Minibinder against a Thermincola Spo0A homolog: going through the interface edit by edit

The target is the stage 0 sporulation protein A homolog from Thermincola, a relative of the response regulator that controls entry into sporulation in Bacillus. The binder is a 77-residue, three-helix minibinder. Everything below, structures and outcomes alike, comes from a computed model: likely, but not tested at the bench.

Target sequence: MSGFPLKVLIIDDQAGVRHLLEAVAQEEGCQTFTGCNGFEAVDQVKKNQPDLIFMDIRMPGMDGTQALEIILQMGLDIEIVMMTAFAEKEVLDKTPSGRVRYLIKPFDIEEIRSIIRTLADNGNNRQISVG

Starting design: MSEEELEELREYARDKFISFASIFLRFLRAGRLSDEKVEEVFEFFDEYSEKTKKYISDEEYRRIVEEVEEELRKFRR

In silico complex, binder last:
Amino acid sequence: MSGFPLKVLIIDDQAGVRHLLEAVAQEEGCQTFTGCNGFEAVDQVKKNQPDLIFMDIRMPGMDGTQALEIILQMGLDIEIVMMTAFAEKEVLDKTPSGRVRYLIKPFDIEEIRSIIRTLADNGNNRQISVG
Amino acid sequence: MSEEELEELREYARDKFISFASIFLRFLRAGRLSDEKVEEVFEFFDEYSEKTKKYISDEEYRRIVEEVEEELRKFRR
């Protein structure tokens, strides 16, 4: 019987990017959820409580920084990776959290895999004892 | 809608296409996605590139699309 898969939420208004990241996460054995704006990000967090979020900053409607603020206030144990262009980075210096990191676009597939595998390994290490 | 607002929308669409294409190229060159997933993403790329063609110079557009198609041929063979 296999263990519980890592839940990965992917938020980007560009469908192609959503499908790319979803493909990578699924090949790493993750359960994936998607959304196309900040409102959907908040909704998906409430519904599914993902372990990891990849979220674009620049989106119409509620953008990623607005959604991030709401999500952080929920106090959940979620690893959050914000996807940003260089110019958007200055706004993010105000985000006070060690659970948030930034991924500069364009990124390599290895960066995505490393983030997923590191988080998955931490979960496996915590399931050590049988007694 | 003002001329400035229209230009901002055009620039947004151009930037989103270039960003997607750049990420897709990096993933294709790495060669770690299944053929099925690559084809699914290419359908979105193909559709989106047609919609954004008018916001990008002919030379830049053609270069990007040709790079993606060349990398795709490697996956199909």
């Amino acid at each position: 019987m296999s263990g519980f898969p890592l839940k990965v939420l992917i938020i980007d208004d560009q469908a192609g990017v959503r499908h790319l990241l979803e493909a990578v996460a699924q090949e790493e054995g993750c359960q994936t959820f998607t959304g196309c704006n900040g409102f959907e990000a908040v909704d998906q967090v409430k519904k599914n409580q993902p372990d990891l979020i990849f979220m674009d900053i620049r989106m119409p409607g509620m953008d990623g920084t607005q959604a991030l603020e709401i999500i952080l206030q929920m106090g959940l144990d979620i690893e959050i990776v914000m996807m940003t262009a260089f110019a958007e980075k200055e706004v993010l210096d105000k985000t006070p959290s060690g659970r948030v990191r930034y991924l500069i676009k364009p990124f390599d597939i290895e960066e995505i895999r490393s983030i997923i595998r590191t988080l998955a390994d931490n979960g496996n290490n915590r399931q050590i004892s049988v007694g | 809608m003002s001329e400035e607002e229209l230009e901002e929308l055009r620039e947004y669409a151009r930037d989103k296409f270039i960003s997607f294409a750049s990420i897709f190229l990096r993933f294709l060159r790495a060669g770690r996605l299944s053929d099925e997933k690559v084809e699914e993403v290419f359908e979105f790329f193909d559709e989106y590139s047609e919609k954004t063609k008018k916001y990008i110079s002919d030379e830049e557009y053609r270069r990007i699309v040709e790079e993606v198609e060349e990398e795709l041929r490697k996956f199909r063979r």

In the starting design, helix 1 does most of the work. Its Tyr12, Asp15 and Lys16 sit by a charged pocket, where Lys16 pairs with target Asp12, Asp13 and Asp56, and Asp15 pairs with target Arg58. Further along, Phe20, Ile23 and Phe27 cover a greasy strip around target Leu20, Val24, Phe107 and Ile109, while Arg26 pairs with target Asp108. Helix 2 lies along the target helix that starts near Ala15, using Lys37, Val41, Phe44 and Tyr48. Each variant below is compared with the working design, which changes only when a variant is predicted to beat it.

The first variant is p.Phe20Ser/p.Ala30Val/p.Val41Arg. Phe20 rests on target Gln14, Gly16, Val17 and Leu20, Val41 covers target His19 and Leu20, and Ala30 only grazes target Ile109. With these edits in place, the binder plausibly binds the target much worse, by prediction, so the working design stays put. The model finds no clear placement for the variant, so there are no new contacts to read. A likely reason is that a small polar serine and a charged arginine replace two greasy side chains on a greasy surface.

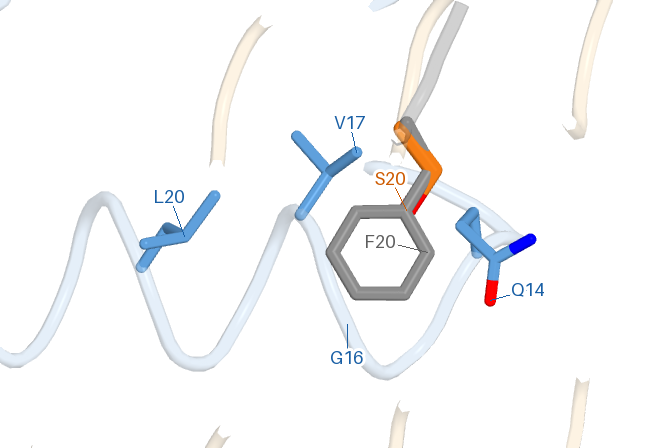
Close-up of p.Phe20Ser laid onto the earlier design's pose, with the old side chain gray, the new one orange and target Gln14, Gly16, Val17 and Leu20 in blue. The close-ups each come from a single predicted structure, whose polar contacts are dashed; only those that persist from model to model count as bonds in the text.

Next is p.Ser34Tyr/p.Val41His. Ser34, in the loop between helices 1 and 2, uses its backbone to hydrogen-bond target Glu27; Val41 is the same helix 2 contact as before. Introduced into the working design, the pair is predicted to produce a large loss in binding, and it is not kept. Again no trustworthy pose emerges. Histidine is more polar than valine, which probably suits target Leu20 poorly, but the share due to Tyr34 is unknown.

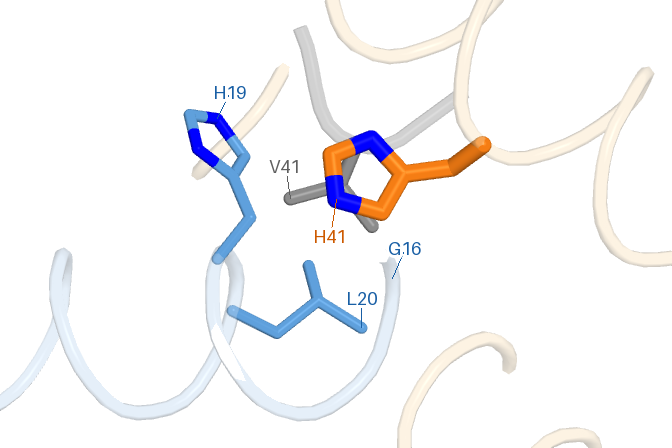
Close-up of p.Val41His with target Gly16, His19 and Leu20.

Now p.Tyr12Leu/p.Arg26Phe, both on helix 1. Tyr12 hydrogen-bonds target Asp13 and the backbone of target Arg58, and also lies against Arg58. Arg26 pairs with target Asp108 and touches target Pro106. Predicted affinity class for the variant: severely compromised. The working design is unchanged, and the variant's contacts can't be resolved. Neither leucine nor phenylalanine can replace the polar bonds that were there, which probably hurts.

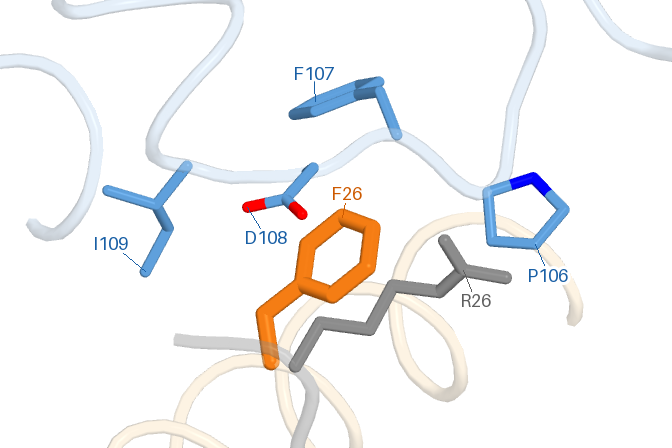
Close-up of p.Arg26Phe with target Pro106, Phe107, Asp108 and Ile109.

The next variant is p.Lys16Gln/p.Phe20Trp/p.Arg26Ala/p.Phe44Lys. Lys16 sits among the three target aspartates, Phe20 and Arg26 are as described, and Phe44 on helix 2 touches target Ala15 and His19. With all four edits, the modelled binder holds the target far less firmly, and the working design stands. No defined pose survives. Gln16 and Ala26 each remove a positive charge that faced target aspartates, a plausible cause, though four edits at once can't be separated.

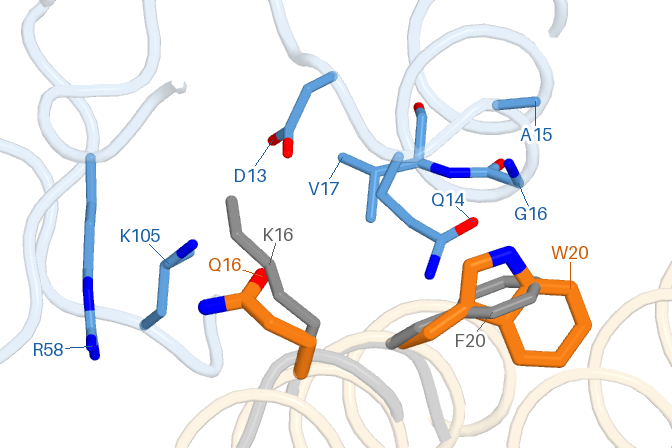
Close-up of p.Lys16Gln and p.Phe20Trp laid onto the earlier design's pose, with target Asp13, Gln14, Ala15, Gly16, Val17, Arg58 and Lys105.

Then p.Ser19Thr/p.Glu71Ala. Ser19, on helix 1, only grazes target Lys105, and Glu71, on helix 3, has no steady contact with the target. With both in place, the binder plausibly binds the target better, by prediction, and this becomes the working design. Thr19 now rests against target Lys105, and its extra methyl group probably supplies that contact. Ala71 still touches nothing on the target, so its contribution can't be read from the contacts.

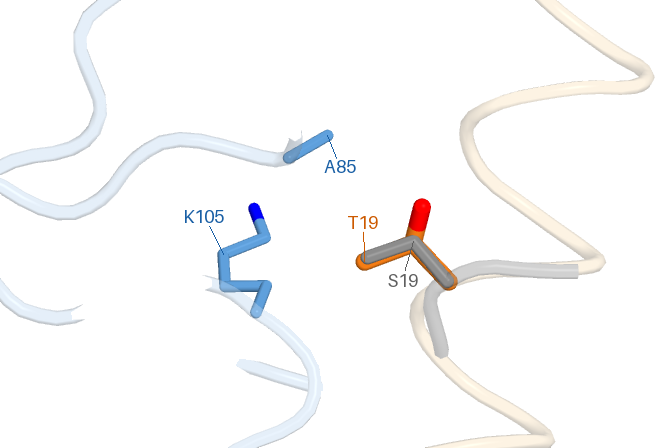
Close-up of p.Ser19Thr with target Ala85 and Lys105.

On that background comes p.Asp15Glu/p.Lys37Leu/p.Glu40Leu. Asp15 pairs with target Arg58. Lys37, on helix 2, touches target Ala23 and Glu27 and hydrogen-bonds target Gln26, while Glu40 has no steady target contact. Introduced into the working design, the trio is predicted to produce a gain in binding, and it is carried forward. Glu15 keeps the Arg58 pairing and reaches target Ala85, despite sitting near the like-charged target Glu88. Leu37 rests on target His19 and Ala23, and Leu40 on His19. The added greasy contact on helix 2 is a reasonable explanation, but no variant isolates it.

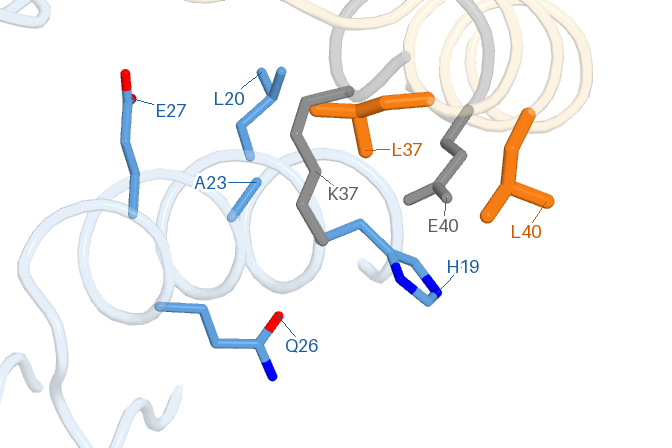
Close-up of p.Lys37Leu and p.Glu40Leu with target His19, Leu20, Ala23, Gln26 and Glu27.

Next, p.Tyr12Arg/p.Phe24Leu/p.Arg26Ile/p.Tyr48Ser. Tyr12 still bonds target Asp13 and lies on target Arg58; Phe24 grazes target Leu20; Arg26 holds target Asp108 and now the backbone of target Pro106; Tyr48 covers target Gln14. Predicted affinity class: severely compromised, so the edits are dropped. The model offers no dependable pose. Arg12 would put a positive charge beside target Arg58, and Ile26 gives up the one facing Asp108; either could contribute.

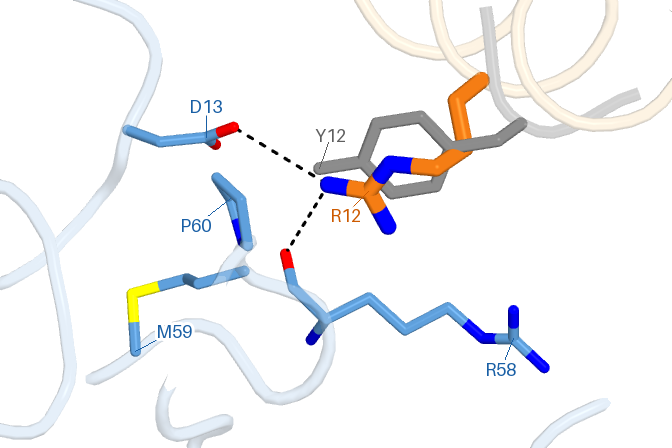
Close-up of p.Tyr12Arg with target Asp13, Arg58, Met59 and Pro60.

Now p.Arg32Lys/p.Leu40Glu/p.Phe44Leu/p.Tyr48Phe. Arg32, in the loop, sits near the like-charged target Arg113; Leu40 rests on target His19; Phe44 covers target Ala15, Gly16 and His19; Tyr48 covers target Gln14. With these edits, the modelled binder holds the target about as firmly as before, and the working design is retained. Lys32 pairs with target Glu110, and Glu40 loses most of its hold on His19. Leu44 and Phe48 keep the contacts of the residues they replace, which may be why little changes overall.

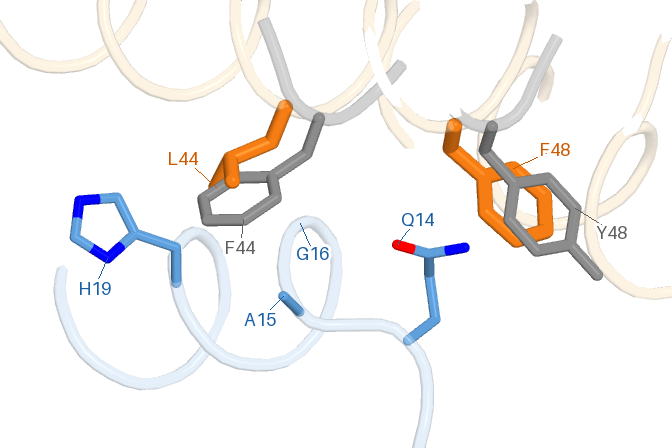
Close-up of p.Phe44Leu and p.Tyr48Phe with target Gln14, Ala15, Gly16 and His19.

The next variant is p.Ser22Phe/p.Phe27His/p.Val41Asp. Ser22 sits on target Pro106. Phe27 fills the space between target Leu20, Val24, Phe107, Asp108 and Ile109. Val41 now touches target Gly16 and Leu20. With the three in place, the binder plausibly binds the target much worse, by prediction, and the working design is kept. The contacts are left undefined. His27 and Asp41 bring polarity or charge to greasy spots, the likeliest problem.

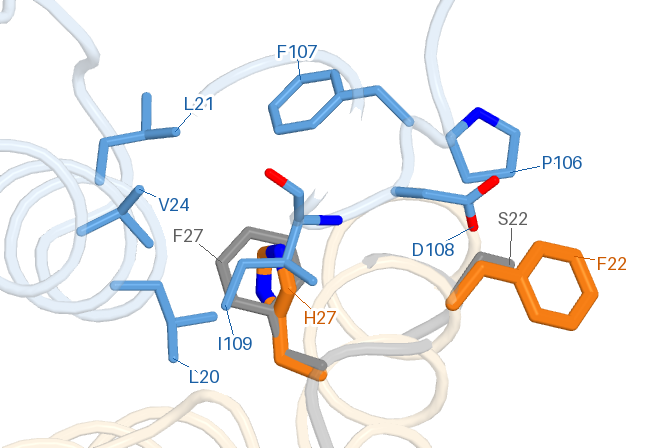
Close-up of p.Phe27His and p.Ser22Phe laid onto the earlier design's pose, with target Leu20, Leu21, Val24, Pro106, Phe107, Asp108 and Ile109.

Then p.Phe24Met/p.Leu33Met/p.Phe44Met. Phe24 grazes target Leu20, Leu33 in the loop grazes Leu20 and Ile109, and Phe44 covers target Ala15, Gly16 and His19. Introduced into the working design, they are predicted to produce a large loss in binding, so none is kept. This time the contacts are readable. Met33 settles on target Ile109 and Arg26 adds a pairing with target Glu111, but Met44 lets go of Ala15, and Leu37, Val41 and Tyr48 each lose a contact. Helix 2 seems to fit less well, though that may not account for the whole drop.

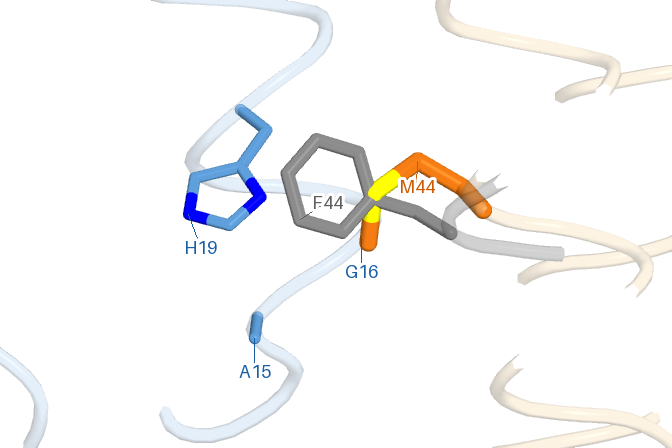
Close-up of p.Phe44Met, with the old binder laid onto the new pose, and target Ala15, Gly16 and His19.

Next is p.Tyr12Lys/p.Thr19Ser/p.Tyr48Leu, which undoes the earlier edit at 19. Tyr12 bonds target Asp13 and lies on target Arg58, Thr19 rests on target Lys105, and Tyr48 covers target Gln14. Predicted affinity class: severely compromised, and the working design carries on. No reliable pose is available. Lys12, like arginine there, places a positive charge near target Arg58, which may be part of the trouble.

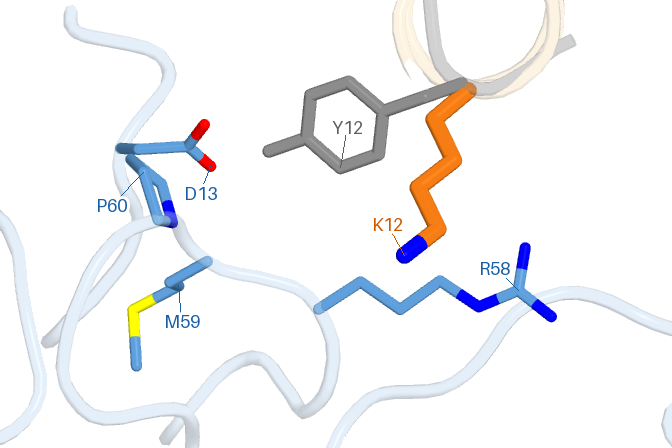
Close-up of p.Tyr12Lys laid onto the earlier design's pose, with target Asp13, Arg58, Met59 and Pro60.

Now a milder-looking set, p.Arg26Lys/p.Phe27Tyr/p.Val41Ala. Arg26 binds target Asp108 and the Pro106 backbone, Phe27 fills its greasy space, and Val41 touches target Gly16 and Leu20. With these edits, the modelled binder holds the target far less firmly, and they are set aside. The new contacts can't be assigned. Lys26 keeps the positive charge, so a simple loss of charge isn't the answer; Tyr27 adds a polar hydroxyl in a mostly greasy place, which is one possible cause.

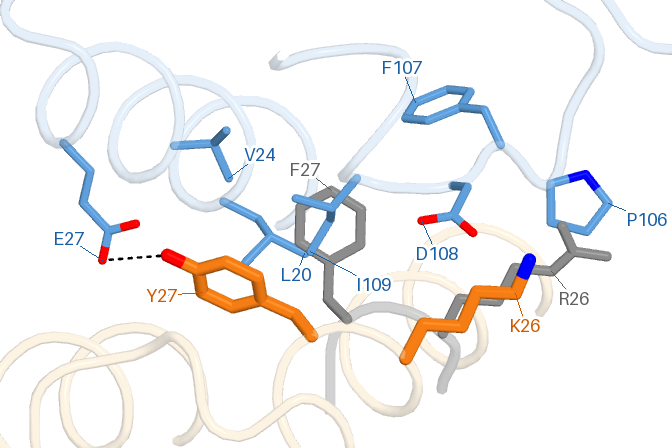
Close-up of p.Phe27Tyr and p.Arg26Lys with target Leu20, Val24, Glu27, Pro106, Phe107, Asp108 and Ile109.

The next variant is p.Arg14Phe/p.Phe24Val/p.Leu25Val/p.Tyr48Phe. Arg14 and Leu25 have no steady target contact, Phe24 grazes target Leu20, and Tyr48 covers target Gln14. With them in place, the binder plausibly binds the target much worse, by prediction, and the working design remains. Phe48 keeps its Gln14 contact, but Val24 touches nothing. Ile23 loses target Lys105, and Leu37 loses His19 and Ala23. These contacts show a weaker fit without explaining what causes it.

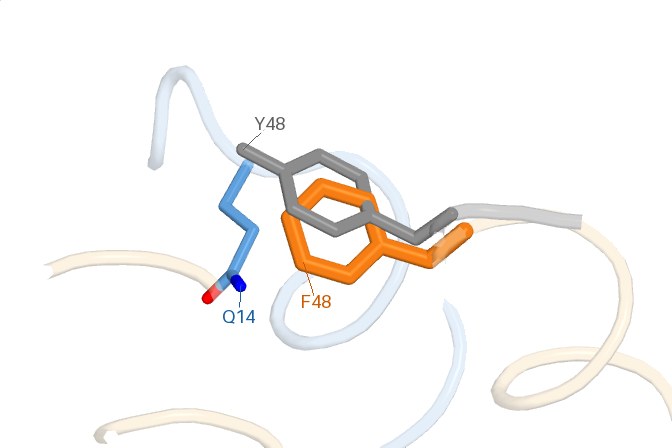
Close-up of p.Tyr48Phe, with the old binder laid onto the new pose, and target Gln14.

Then p.Tyr12Met/p.Phe17Ser/p.Arg26Tyr/p.Phe27Ile. Phe17 only grazes target Gln14; Tyr12, Arg26 and Phe27 have the roles already described. Introduced into the working design, the set is predicted to produce a large loss in binding, and it goes no further. The variant has no well-defined pose. Met12 can't bond target Asp13 through a hydroxyl as tyrosine can, and Tyr26 lacks the charge to pair with Asp108, so lost polar contacts are a fair guess.

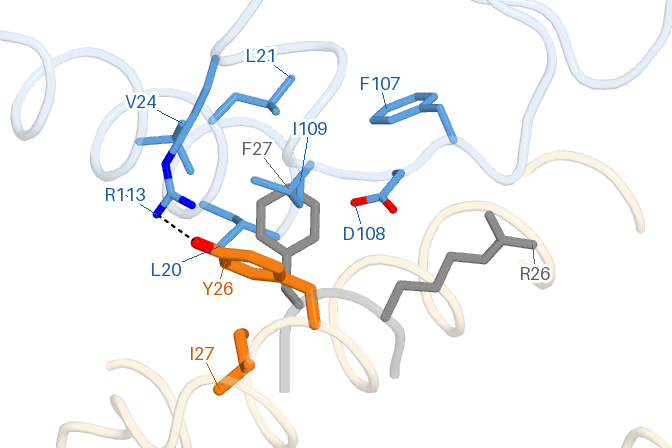
Close-up of p.Arg26Tyr and p.Phe27Ile with target Leu20, Leu21, Val24, Phe107, Asp108, Ile109 and Arg113.

Next, p.Phe24Trp/p.Phe27Leu/p.Val41Trp. Phe24 grazes target Leu20, Phe27 fills the greasy space, and Val41 sits on target Gly16 and Leu20. Predicted affinity class: severely compromised, so the working design holds. The pose is too uncertain to interpret. All three replacements are greasy, so polarity isn't to blame; size may be, with tryptophan much bulkier than valine and leucine lacking phenylalanine's ring.

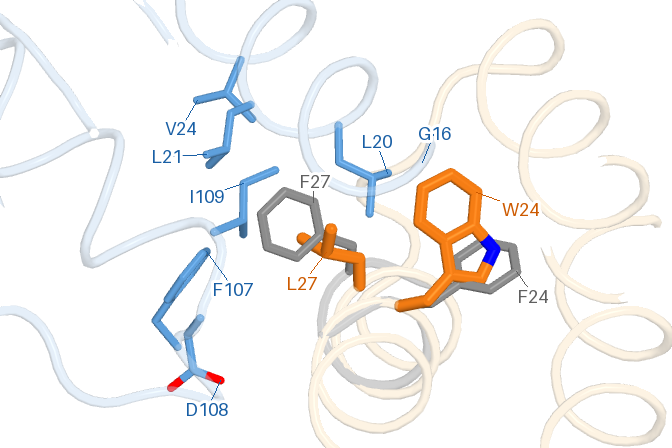
Close-up of p.Phe27Leu and p.Phe24Trp laid onto the earlier design's pose, with target Gly16, Leu20, Leu21, Val24, Phe107, Asp108 and Ile109.

Now p.Ser22Gly/p.Phe44Asp/p.Tyr48Phe/p.Ser57Glu. Ser22 sits on target Pro106, Phe44 covers target Ala15, Gly16 and His19, Tyr48 covers target Gln14, and Ser57, in a loop, has no steady target contact. With these edits, the modelled binder holds the target more firmly, and they join the working design. Asp44 hydrogen-bonds the backbone of target Gly16 while still touching Ala15, a polar contact phenylalanine can't make and a plausible source of the gain. Phe48 stays on Gln14, Gly22 barely meets Pro106, and Glu57 touches nothing on the target.

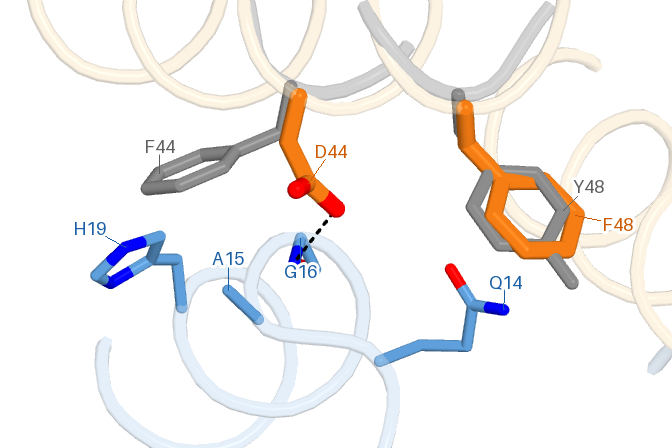
Close-up of p.Phe44Asp and p.Tyr48Phe with target Gln14, Ala15, Gly16 and His19.

That last variant is the overall best, predicted to bind far better than the starting design.

Final design: MSEEELEELREYAREKFITFAGIFLRFLRAGRLSDELVELVFEDFDEFSEKTKKYIEDEEYRRIVEEVEEALRKFRR

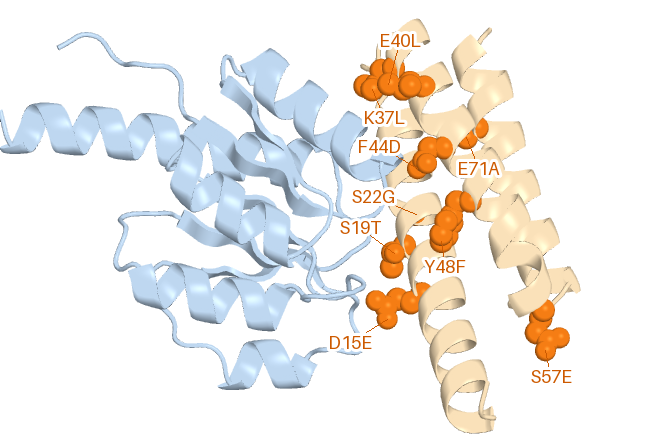
The whole final complex, target pale blue and binder pale orange, with the side chains that differ from the start as orange spheres.

So what does this target want from a binder? The predictions favor a positive charge at 16 to face target Asp12, Asp13 and Asp56, an acid at 15 for target Arg58, and tyrosine at 12. Leucine, methionine, lysine and arginine at 12 all appear only in losing variants. Arginine at 26 also looks worth keeping, since every replacement tried, even lysine, comes with a large predicted loss.

Along the greasy strip, keep phenylalanine at 20 and 27 and valine at 41; smaller, bulkier and more polar substitutes all fall in variants that do badly. On the rest of helix 2, leucine at 37 and 40 accompanies a gain, though glutamate at 40 is tolerated in one mixed variant. Position 44 is less obvious: aspartate accompanies a gain, leucine is neutral, and lysine and methionine appear in losses. Phenylalanine at 48 keeps the target Gln14 contact but turns up in gaining, neutral and losing variants, so it doesn't decide the result.

Avoid extra positive charge beside target Arg58 and polar groups against target Leu20, and be wary of bulk near target Pro106. Most edits were tried in groups, so treat these as leads for single-edit tests rather than settled rules.